Researcher: The target is a DUF3127 domain-containing protein from Bacteroidota, with this sequence: MEIEGSVKLIFETQTFNSGFQKREFVITTKEQYPQDIKFELVKDRIDLVDAYNPGDDLKVHFNIRGNEYNGKYFVNLQAWRIEAIAPQAAEPVDFGSAGLPEEPPMADDGAEDDLPF

The starting antibody Fv, numbered sequentially along each chain, is: VH: EVQLQESGPSLVKPSQTLSLTCSVTGDSVSSGLWSWIRKFPGNKLEYMGYIDSLGETDYHPSLKSRISITRDTSKNQYYLQLNSVTTEDTATYYCASRREGVWGAGTTVTVSS VL: DIVLTQSPATLSVTPGDSVSLSCRASQSVNNYLHWYQQKSHESPRLLIKYASTLESGIPSRFSGSGSGTDFTLSINSVETEDFGMYFCQQWHNGRETFGGGTKLEIK

Backbone model:
């Protein structure tokens, strides 16, 4: 799934007891009714946001991750790719046949050590 | 802490390819953002490009047709390749960690016949 | 690209003087502007990050201020080791841009 918006906040990396790392960031969408949407980056993707600052316009590629804990249902948006949106329109055709980053599997690989999600 | 060191030729002939190596210690090139920056005679700095933790690159539009940045995670190195150089490419070339704000000492490359 | 304009190009001072160096951005960068010092034949050294946050190990005579488009690096009581080049840096949509630099020299 993809969404576009401007970076509002970038949080510091959190490290949990297992050594699992997570980093969160918020974008504001440019829809008719702007939304502040929080994404999480995990593992080898936590550094992707280092290229950007609040105010930058991004396209975020993400998966919806749902979980249950003690009868409560949680949803997280896990980003796996971030790219800048060119502010001017005229993008020449620029084909890297450079592969897109691999989309992570649906199943989490141990991110729930210390968290309900 | 993180240290970067550039290596490569100091003299390259016009129309040839400039190839530089950045050796990184104290951090992994598979994490963070790793950039190439050059300083022209006259002290003008120019961002050239970066390679990210996934091996994806960004290049300055003026260089996009002739630049390549790659890495070797087993050697903890990343590389600059600049094709079809001219005397305008004479500069001091730096590698840098964007996350840490740490730069190498730079290597001066002269493009001359 | 966001253009960073530094002034003055050269600043000649006596040790003990206090000085201010200017960096102006062509559009707002909020507080996401950084200051570096570079002495001859050395790596650039990060002094100030995010306009006003002093990097660990940097003497307290250095300070930064400003937001939006107008930024200042201040040095209280310049010491002999402070002479060299100073440049500002920002990045926007992944791409870094740099100021043209201010040379701080002894006079």
């Amino acid at each position: 799934m993809e969404i576009e918006g401007s970076v509002k906040l970038i949080f510091e990396t959190q490290t949990f007891n297992s050594g699992f790392q997570k980093r969160e960031f918020v974008i504001t969408t440019k829809e008719q009714y702007p939304q502040d949407i929080k994404f999480e980056l995990v593992k080898d993707r936590i550094d992707l946001v280092d290229a950007y600052n609040p105010g930058d316009d991004l396209k975020v590629h993400f998966n919806i991750r749902g979980n249950e804990y003690n009868g409560k249902y949680f949803v997280n948006l896990q980003a796996w790719r971030i790219e800048a949106i060119a502010p001017q329109a005229a993008e020449p055709v620029d084909f890297g046949s450079a592969g897109l980053p691999e989309e992570p599997p649906m199943a989490d690989d141990g991110a729930e050590d210390d968290l309900p999600f | 802490e993180v240290q970067l060191q550039e290596s490569g030729p100091s003299l390259v002939k016009p129309s040839q390819t400039l190839s530089l190596t950045c050796s990184v210690t104290g951090d992994s090139v598979s994490s963070g953002l790793w950039s190439w920056i050059r300083k022209f005679p006259g002290n003008k700095l120019e961002y050239m490009g970066y390679i990210d933790s996934l091996g994806e690159t960004d290049y300055h539009p003026s260089l996009k047709s002739r630049i390549s940045i790659t890495r070797d995670t087993s050697k903890n190195q990343y590389y600059l390749q600049l094709n079809s150089v001219t005397t305008e490419d004479t500069a001091t070339y730096y590698c840098a960690s964007r996350r840490e704000g740490v730069w190498g000492a730079g290597t001066t490359v002269t493009v001359s016949s | 690209d966001i253009v960073l304009t530094q002034s003055p190009a050269t600043l000649s001072v006596t040790p003990g003087d206090s000085v201010s160096l200017s960096c102006r951005a062509s559009q707002s960068v909020n507080n996401y502007l950084h200051w570096y010092q570079q002495k001859s034949h050395e790596s650039p050294r990060l002094l100030i990050k995010y306009a006003s946050t002093l990097e660990s190990g940097i003497p307290s005579r250095f300070s930064g201020s400003g937001s939006g488009t107008d930024f200042t690096l201040s040095i209280n009581s310049v010491e002999t080791e402070d002479f060299g080049m100073y440049f500002c840096q920002q990045w926007h949509n992944g791409r870094e841009t740099f100021g043209g630099g201010t040379k701080l020299e002894i006079k």

Modeller: All structures and effects here are computational predictions, assessed at the binding interface rather than measured.

Researcher: What does heavy R98E do? This CDR-H3 arginine only grazes target D50 and A51.

Modeller: It ranks far worse, and no reliable binding pose emerges. Such slight contact hardly explains that, though reversing the charge near acidic D50 may cause repulsion.

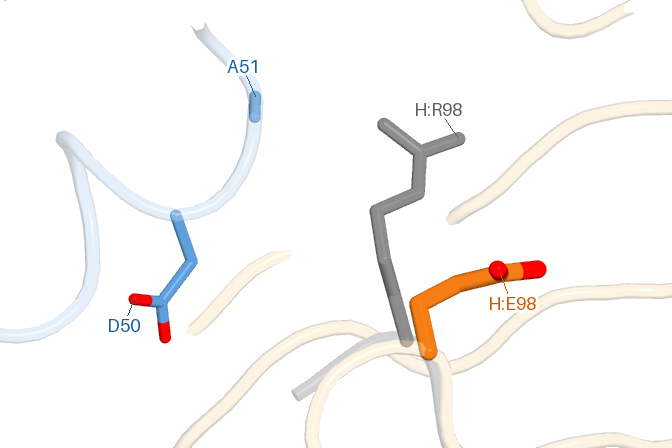
Heavy R98E overlaid on the earlier pose near target D50 and A51, with the old side chain gray, the new one orange and target residues blue. These views use one predicted model apiece and draw its polar contacts as dashes; the discussion ignores those that don't recur across predictions.

Researcher: What about light W91I with H92K, in CDR-L3? W91 hydrogen-bonds to the target's A51 backbone, rests against Y52 and N53, and bonds to N53 through its own backbone. H92 hydrogen-bonds to target D56.

Modeller: The calculation strongly disfavors the pair and cannot place the antibody with certainty. Isoleucine lacks tryptophan's broad ring and hydrogen-bond donor, but either mutation could be responsible.

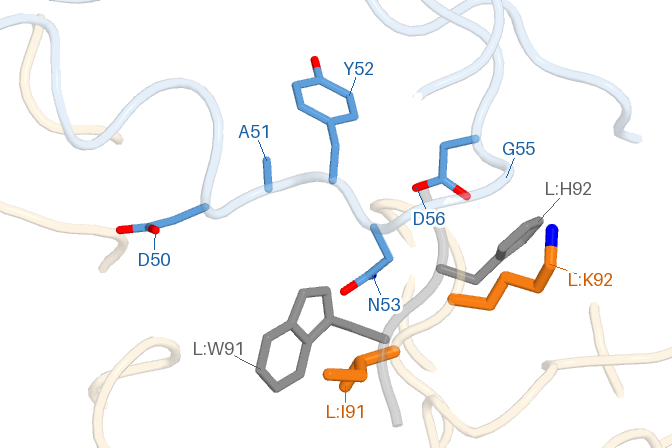
Light W91I and H92K beside target A51, Y52, N53 and D56.

Researcher: And light Y32M? This CDR-L1 tyrosine lies against target N53 and P54.

Modeller: That mutant is inferior by the score, with an uncertain pose. Aromatic rings pack well on proline, and flexible methionine probably cannot supply the same flat surface.

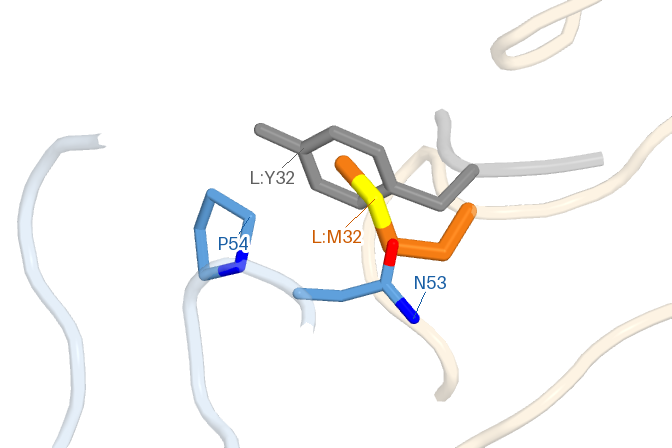
Light Y32M beside target N53 and P54.

Researcher: How do heavy L33E and L54M fare together? L33 in CDR-H1 contacts target D50 and A51, while L54 in CDR-H2 contacts R45 and L48.

Modeller: They are predicted to be very damaging, leaving no dependable model of the complex. A glutamate against target D50 is a plausible cause, but its effect cannot be separated from the methionine's.

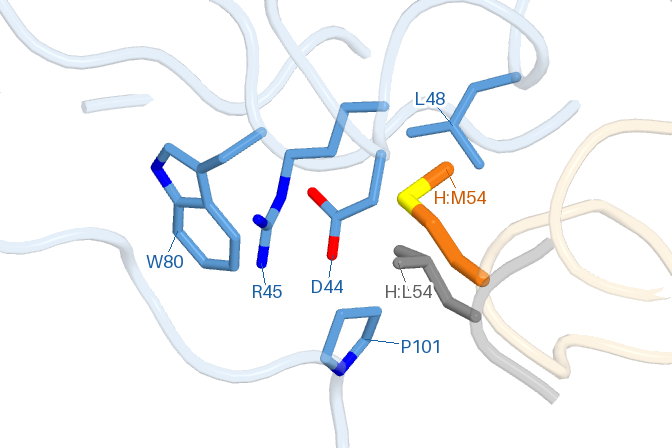
Heavy L54M overlaid on the earlier pose near target D44, R45 and L48.

Researcher: Take light N93L, in CDR-L3. The asparagine touches target D56 and A84 and hydrogen-bonds to the D57 backbone, while its own backbone bonds to D56.

Modeller: This is favored by the calculation and becomes the running best. Leucine keeps the backbone bond and packs against target D56, D57 and A84. Nonpolar contact along these strands apparently outweighs the lost hydrogen bond to D57.

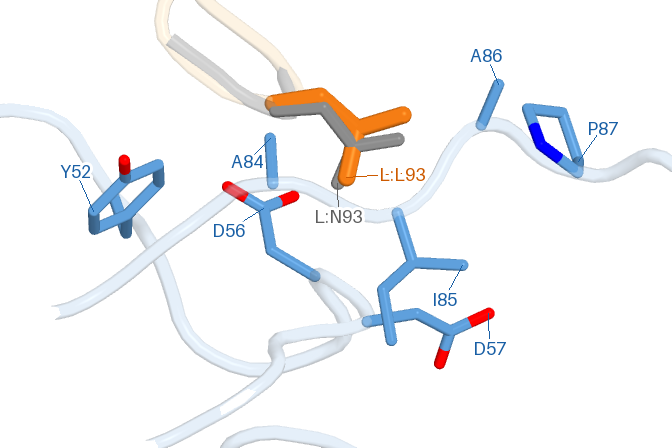
Light N93L among target D56, D57 and A84.

Researcher: On that background, what does heavy S31D do? The CDR-H1 serine just brushes target D47.

Modeller: It is far inferior by the score. Light L93 gains contact with target A86, but the new aspartate sits close to D47, and repulsion between the carboxylates likely dominates.

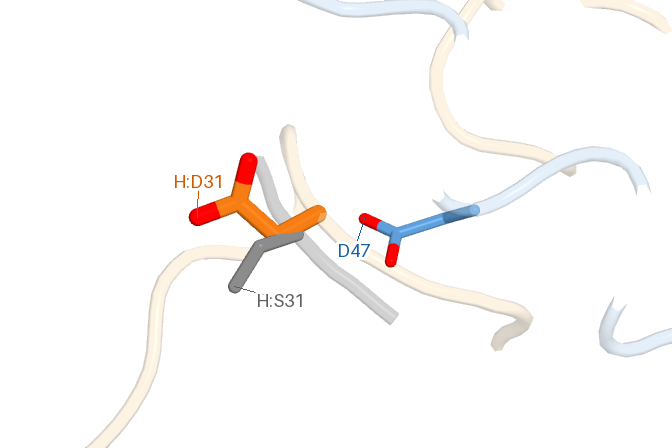
Heavy S31D beside target D47.

Researcher: And heavy S53F? That CDR-H2 serine hydrogen-bonds to the backbone of target D44.

Modeller: The calculation heavily disfavors it and finds no trustworthy pose. Phenylalanine has no hydroxyl to make that bond, and its ring may be too large for so close an approach.

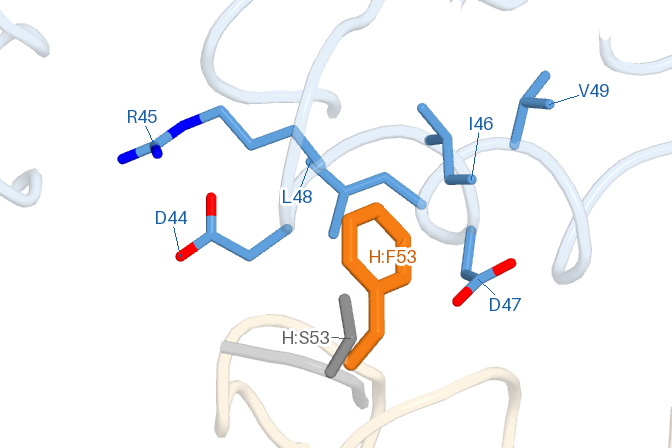
Heavy S53F overlaid on the earlier pose near target residues D44 through V49.

Researcher: What about heavy D52N with E56D, both in CDR-H2? D52 lightly touches target L48, and E56 lightly touches P101.

Modeller: The pair ranks better, so both join the running best. Heavy N52 still only skims L48, and heavy D56 has no consistent partner in this model, so the contacts don't explain the gain. Removing a negative charge near an acidic helix may help, but neither mutation can be credited alone.

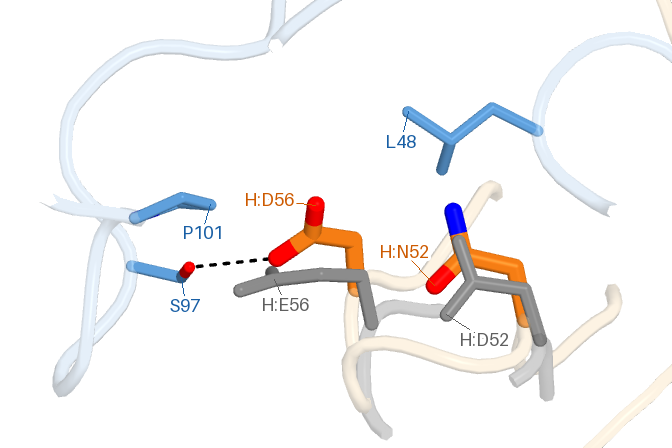
Heavy D52N and E56D with target L48, S97 and P101.

Researcher: How does heavy L54F compare? The leucine now sits against target D44, R45 and L48.

Modeller: It ranks much worse. Phenylalanine touches the same residues, while heavy S31 gains a hydrogen bond to target D47 and heavy S53 gains contact with it. Those contacts don't account for the loss, though the ring may fit the site awkwardly.

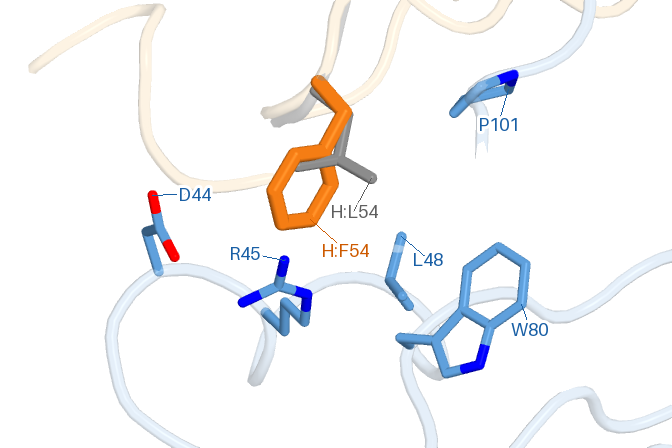
Heavy L54F beside target D44, R45 and L48.

Researcher: Would heavy Y50R suit this acidic target? The CDR-H2 tyrosine rests on target A51.

Modeller: It is predicted to be highly damaging. Arginine scarcely reaches target A51 and Y52, heavy L33 loses its contact with D50, and light L93 loses its backbone bond to D56. The ring seems to seat the wider interface in a way a positive charge cannot.

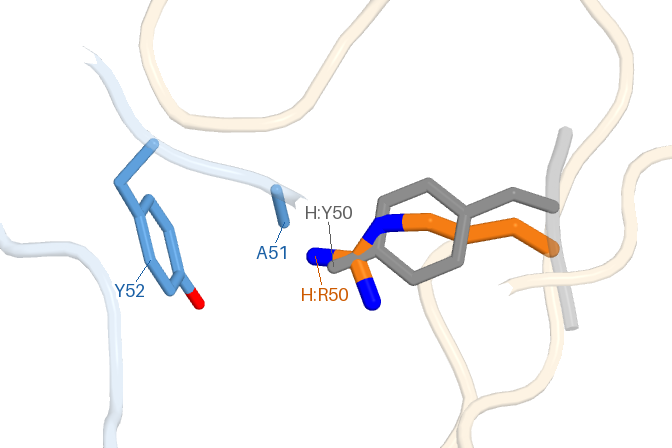
Heavy Y50R beside target A51 and Y52.

Researcher: Consider heavy D56Q with light W91Q. Heavy D56 has no stable contact here, and light W91 lies against target N53, hydrogen-bonding to it through the backbone.

Modeller: This mutant is greatly inferior by the score, and its pose is unresolved. Both mutants lacking light W91 fare badly, which suggests the ring matters, but each carries another mutation that could be the cause.

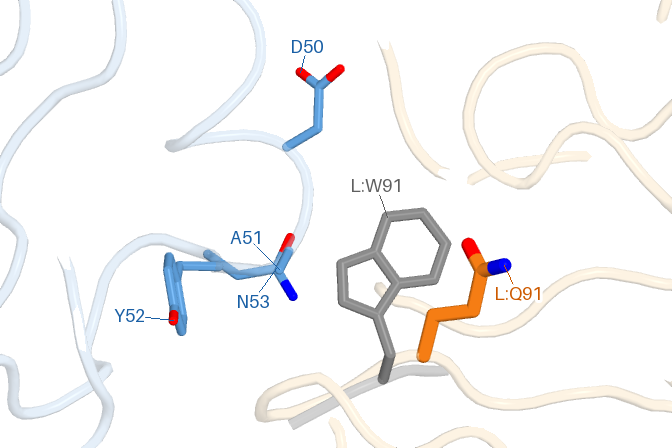
Light W91Q beside target D50, A51, Y52 and N53.

Researcher: And heavy L54I, where leucine contacts target D44, R45 and L48?

Modeller: That is predicted to be advantageous, and it enters the running best. Isoleucine has the same neighbors, so the contacts alone give no reason. Since phenylalanine does too, shape probably decides: a compact chain branching near the backbone may fit best against L48 and the stalk of R45.

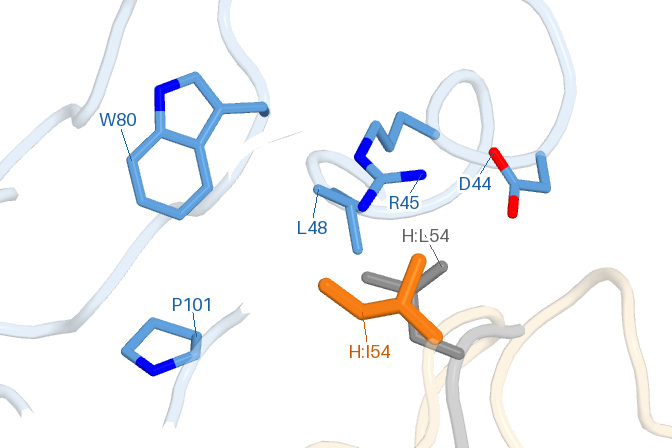
Heavy L54I beside target D44, R45 and L48.

Researcher: What happens with light Y32I, replacing the tyrosine against target N53 and P54?

Modeller: It is sharply disfavored by the calculation, with no convincing placement on the target. Neither methionine nor isoleucine stands in for tyrosine, so being hydrophobic seems insufficient here.

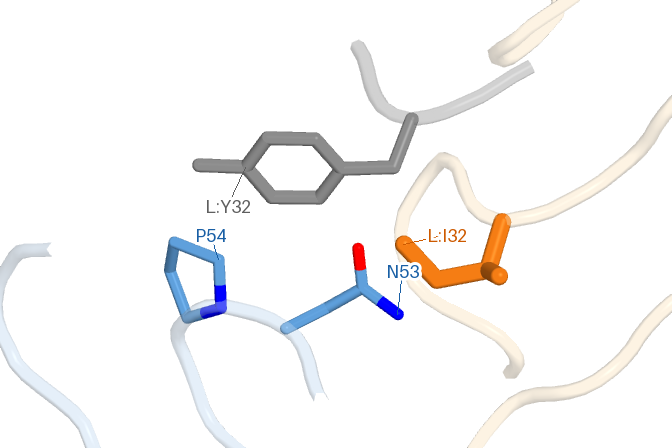
Light Y32I beside target N53 and P54.

Researcher: How about light L93M? Leucine touches target D56, D57 and A84, with a backbone bond to D56.

Modeller: It is predicted to be tolerated, ranking about level, so leucine stays. Methionine keeps those contacts and reaches target I85, while heavy I54 loses touch with D44. This site appears to accept either nonpolar shape.

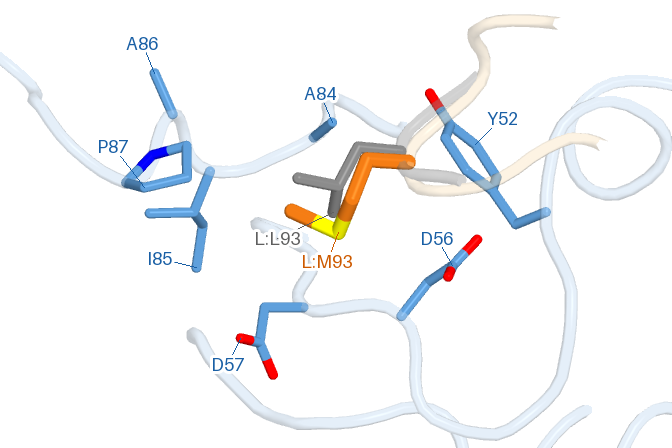
Light L93M among target D56, D57, A84 and I85.

Researcher: And light L93E, replacing that same leucine against target D56, D57 and A84?

Modeller: It ranks worse. Glutamate keeps the backbone bond, touches both aspartates and hydrogen-bonds to the D57 backbone, but it loses A84 and brings negative charge close to D57. Repulsion and poorer nonpolar packing likely outweigh the added bond.

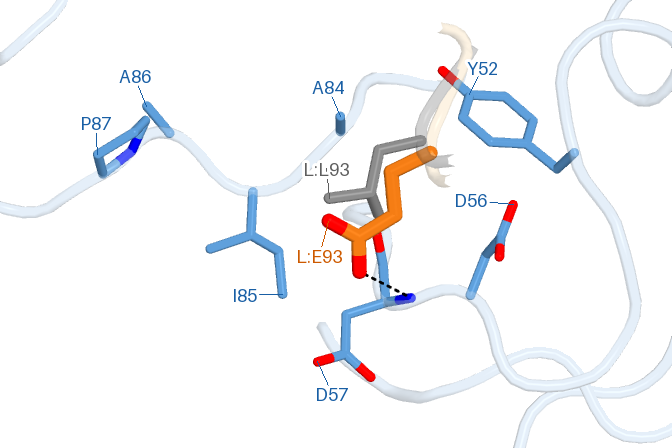
Light L93E among target D56, D57 and A84.

Researcher: What does heavy D56Y do? In the running best, this aspartate now forms a salt bridge with target R81.

Modeller: The score finds it markedly inferior. Tyrosine lies against target L100 instead, which seems a poor exchange for the charge pair.

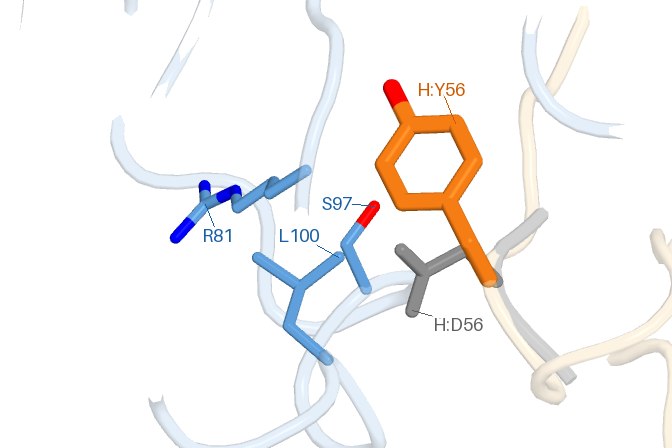
Heavy D56Y with target R81, S97 and L100.

Researcher: And light G94R? This CDR-L3 glycine makes a backbone-to-backbone hydrogen bond with target A51.

Modeller: It ranks far worse, and the complex is not reliably predicted. Glycine probably lets the backbones approach closely, whereas arginine may crowd the site or change the loop's shape.

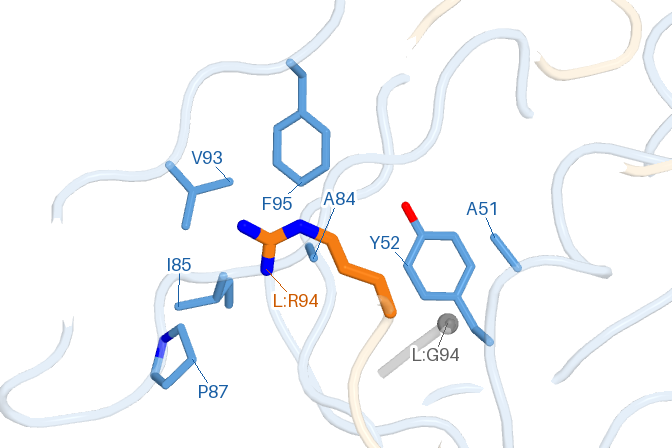
Light G94R with target A51, Y52, A84 and I85.

Researcher: What about heavy D56S, in place of the aspartate paired with target R81?

Modeller: The calculation disfavors it. Serine makes only a glancing contact with target P101. With both a small and a large neutral replacement losing, the negative charge facing R81 is probably what counts.

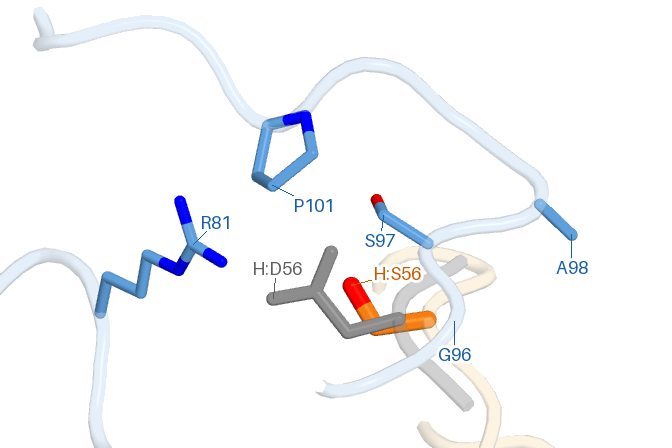
Heavy D56S with target R81, S97 and P101.

Researcher: Which design is best overall?

Modeller: The one carrying heavy D52N, L54I and E56D with light N93L. It ranks far better than the start, and its interface is predicted with confidence. Its sequence is: VH: EVQLQESGPSLVKPSQTLSLTCSVTGDSVSSGLWSWIRKFPGNKLEYMGYINSIGDTDYHPSLKSRISITRDTSKNQYYLQLNSVTTEDTATYYCASRREGVWGAGTTVTVSS VL: DIVLTQSPATLSVTPGDSVSLSCRASQSVNNYLHWYQQKSHESPRLLIKYASTLESGIPSRFSGSGSGTDFTLSINSVETEDFGMYFCQQWHLGRETFGGGTKLEIK

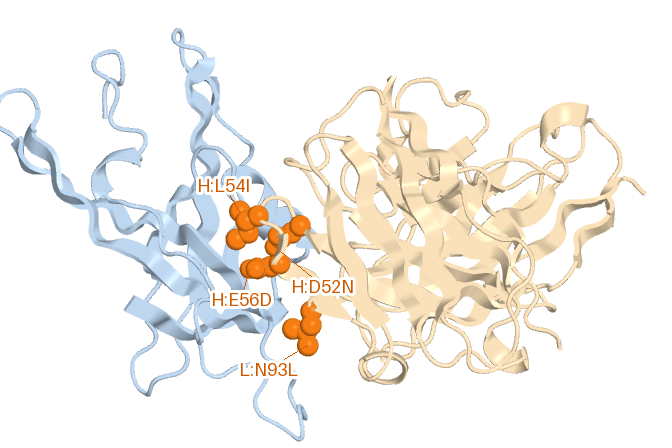
The whole final complex, with the target pale blue, the binder pale orange and side chains that differ from the start as orange spheres.

Researcher: So what does this target want from a binder?

Modeller: The predictions favor a close fit around the target's stretch from D44 to D57. Backbone hydrogen bonds run from heavy G32 to target D47, light W91 to N53, light L93 to D56 and light G94 to A51, and the small hydroxyl of heavy S53 reaches the D44 backbone. Bulky replacements at heavy 53 and light 94 are best avoided.

They favor tyrosine at heavy 50, against target A51 and Y52, and at light 32, against N53 and P54. Heavy 54 prefers isoleucine to leucine, and either to phenylalanine, while light 93 takes leucine or methionine beside target A84. Heavy L33, heavy N52 and light W91 also line the interface, though no mutant isolates their contributions.

Charge is favored where it has a partner: heavy D56 with target R81 and, though never varied, heavy R99 with D47. The predictions disfavor acidic side chains at heavy 31, heavy 98 and light 93, all near target aspartates, and they disfavor trading the ring at heavy 50 for arginine, however acidic the surrounding surface.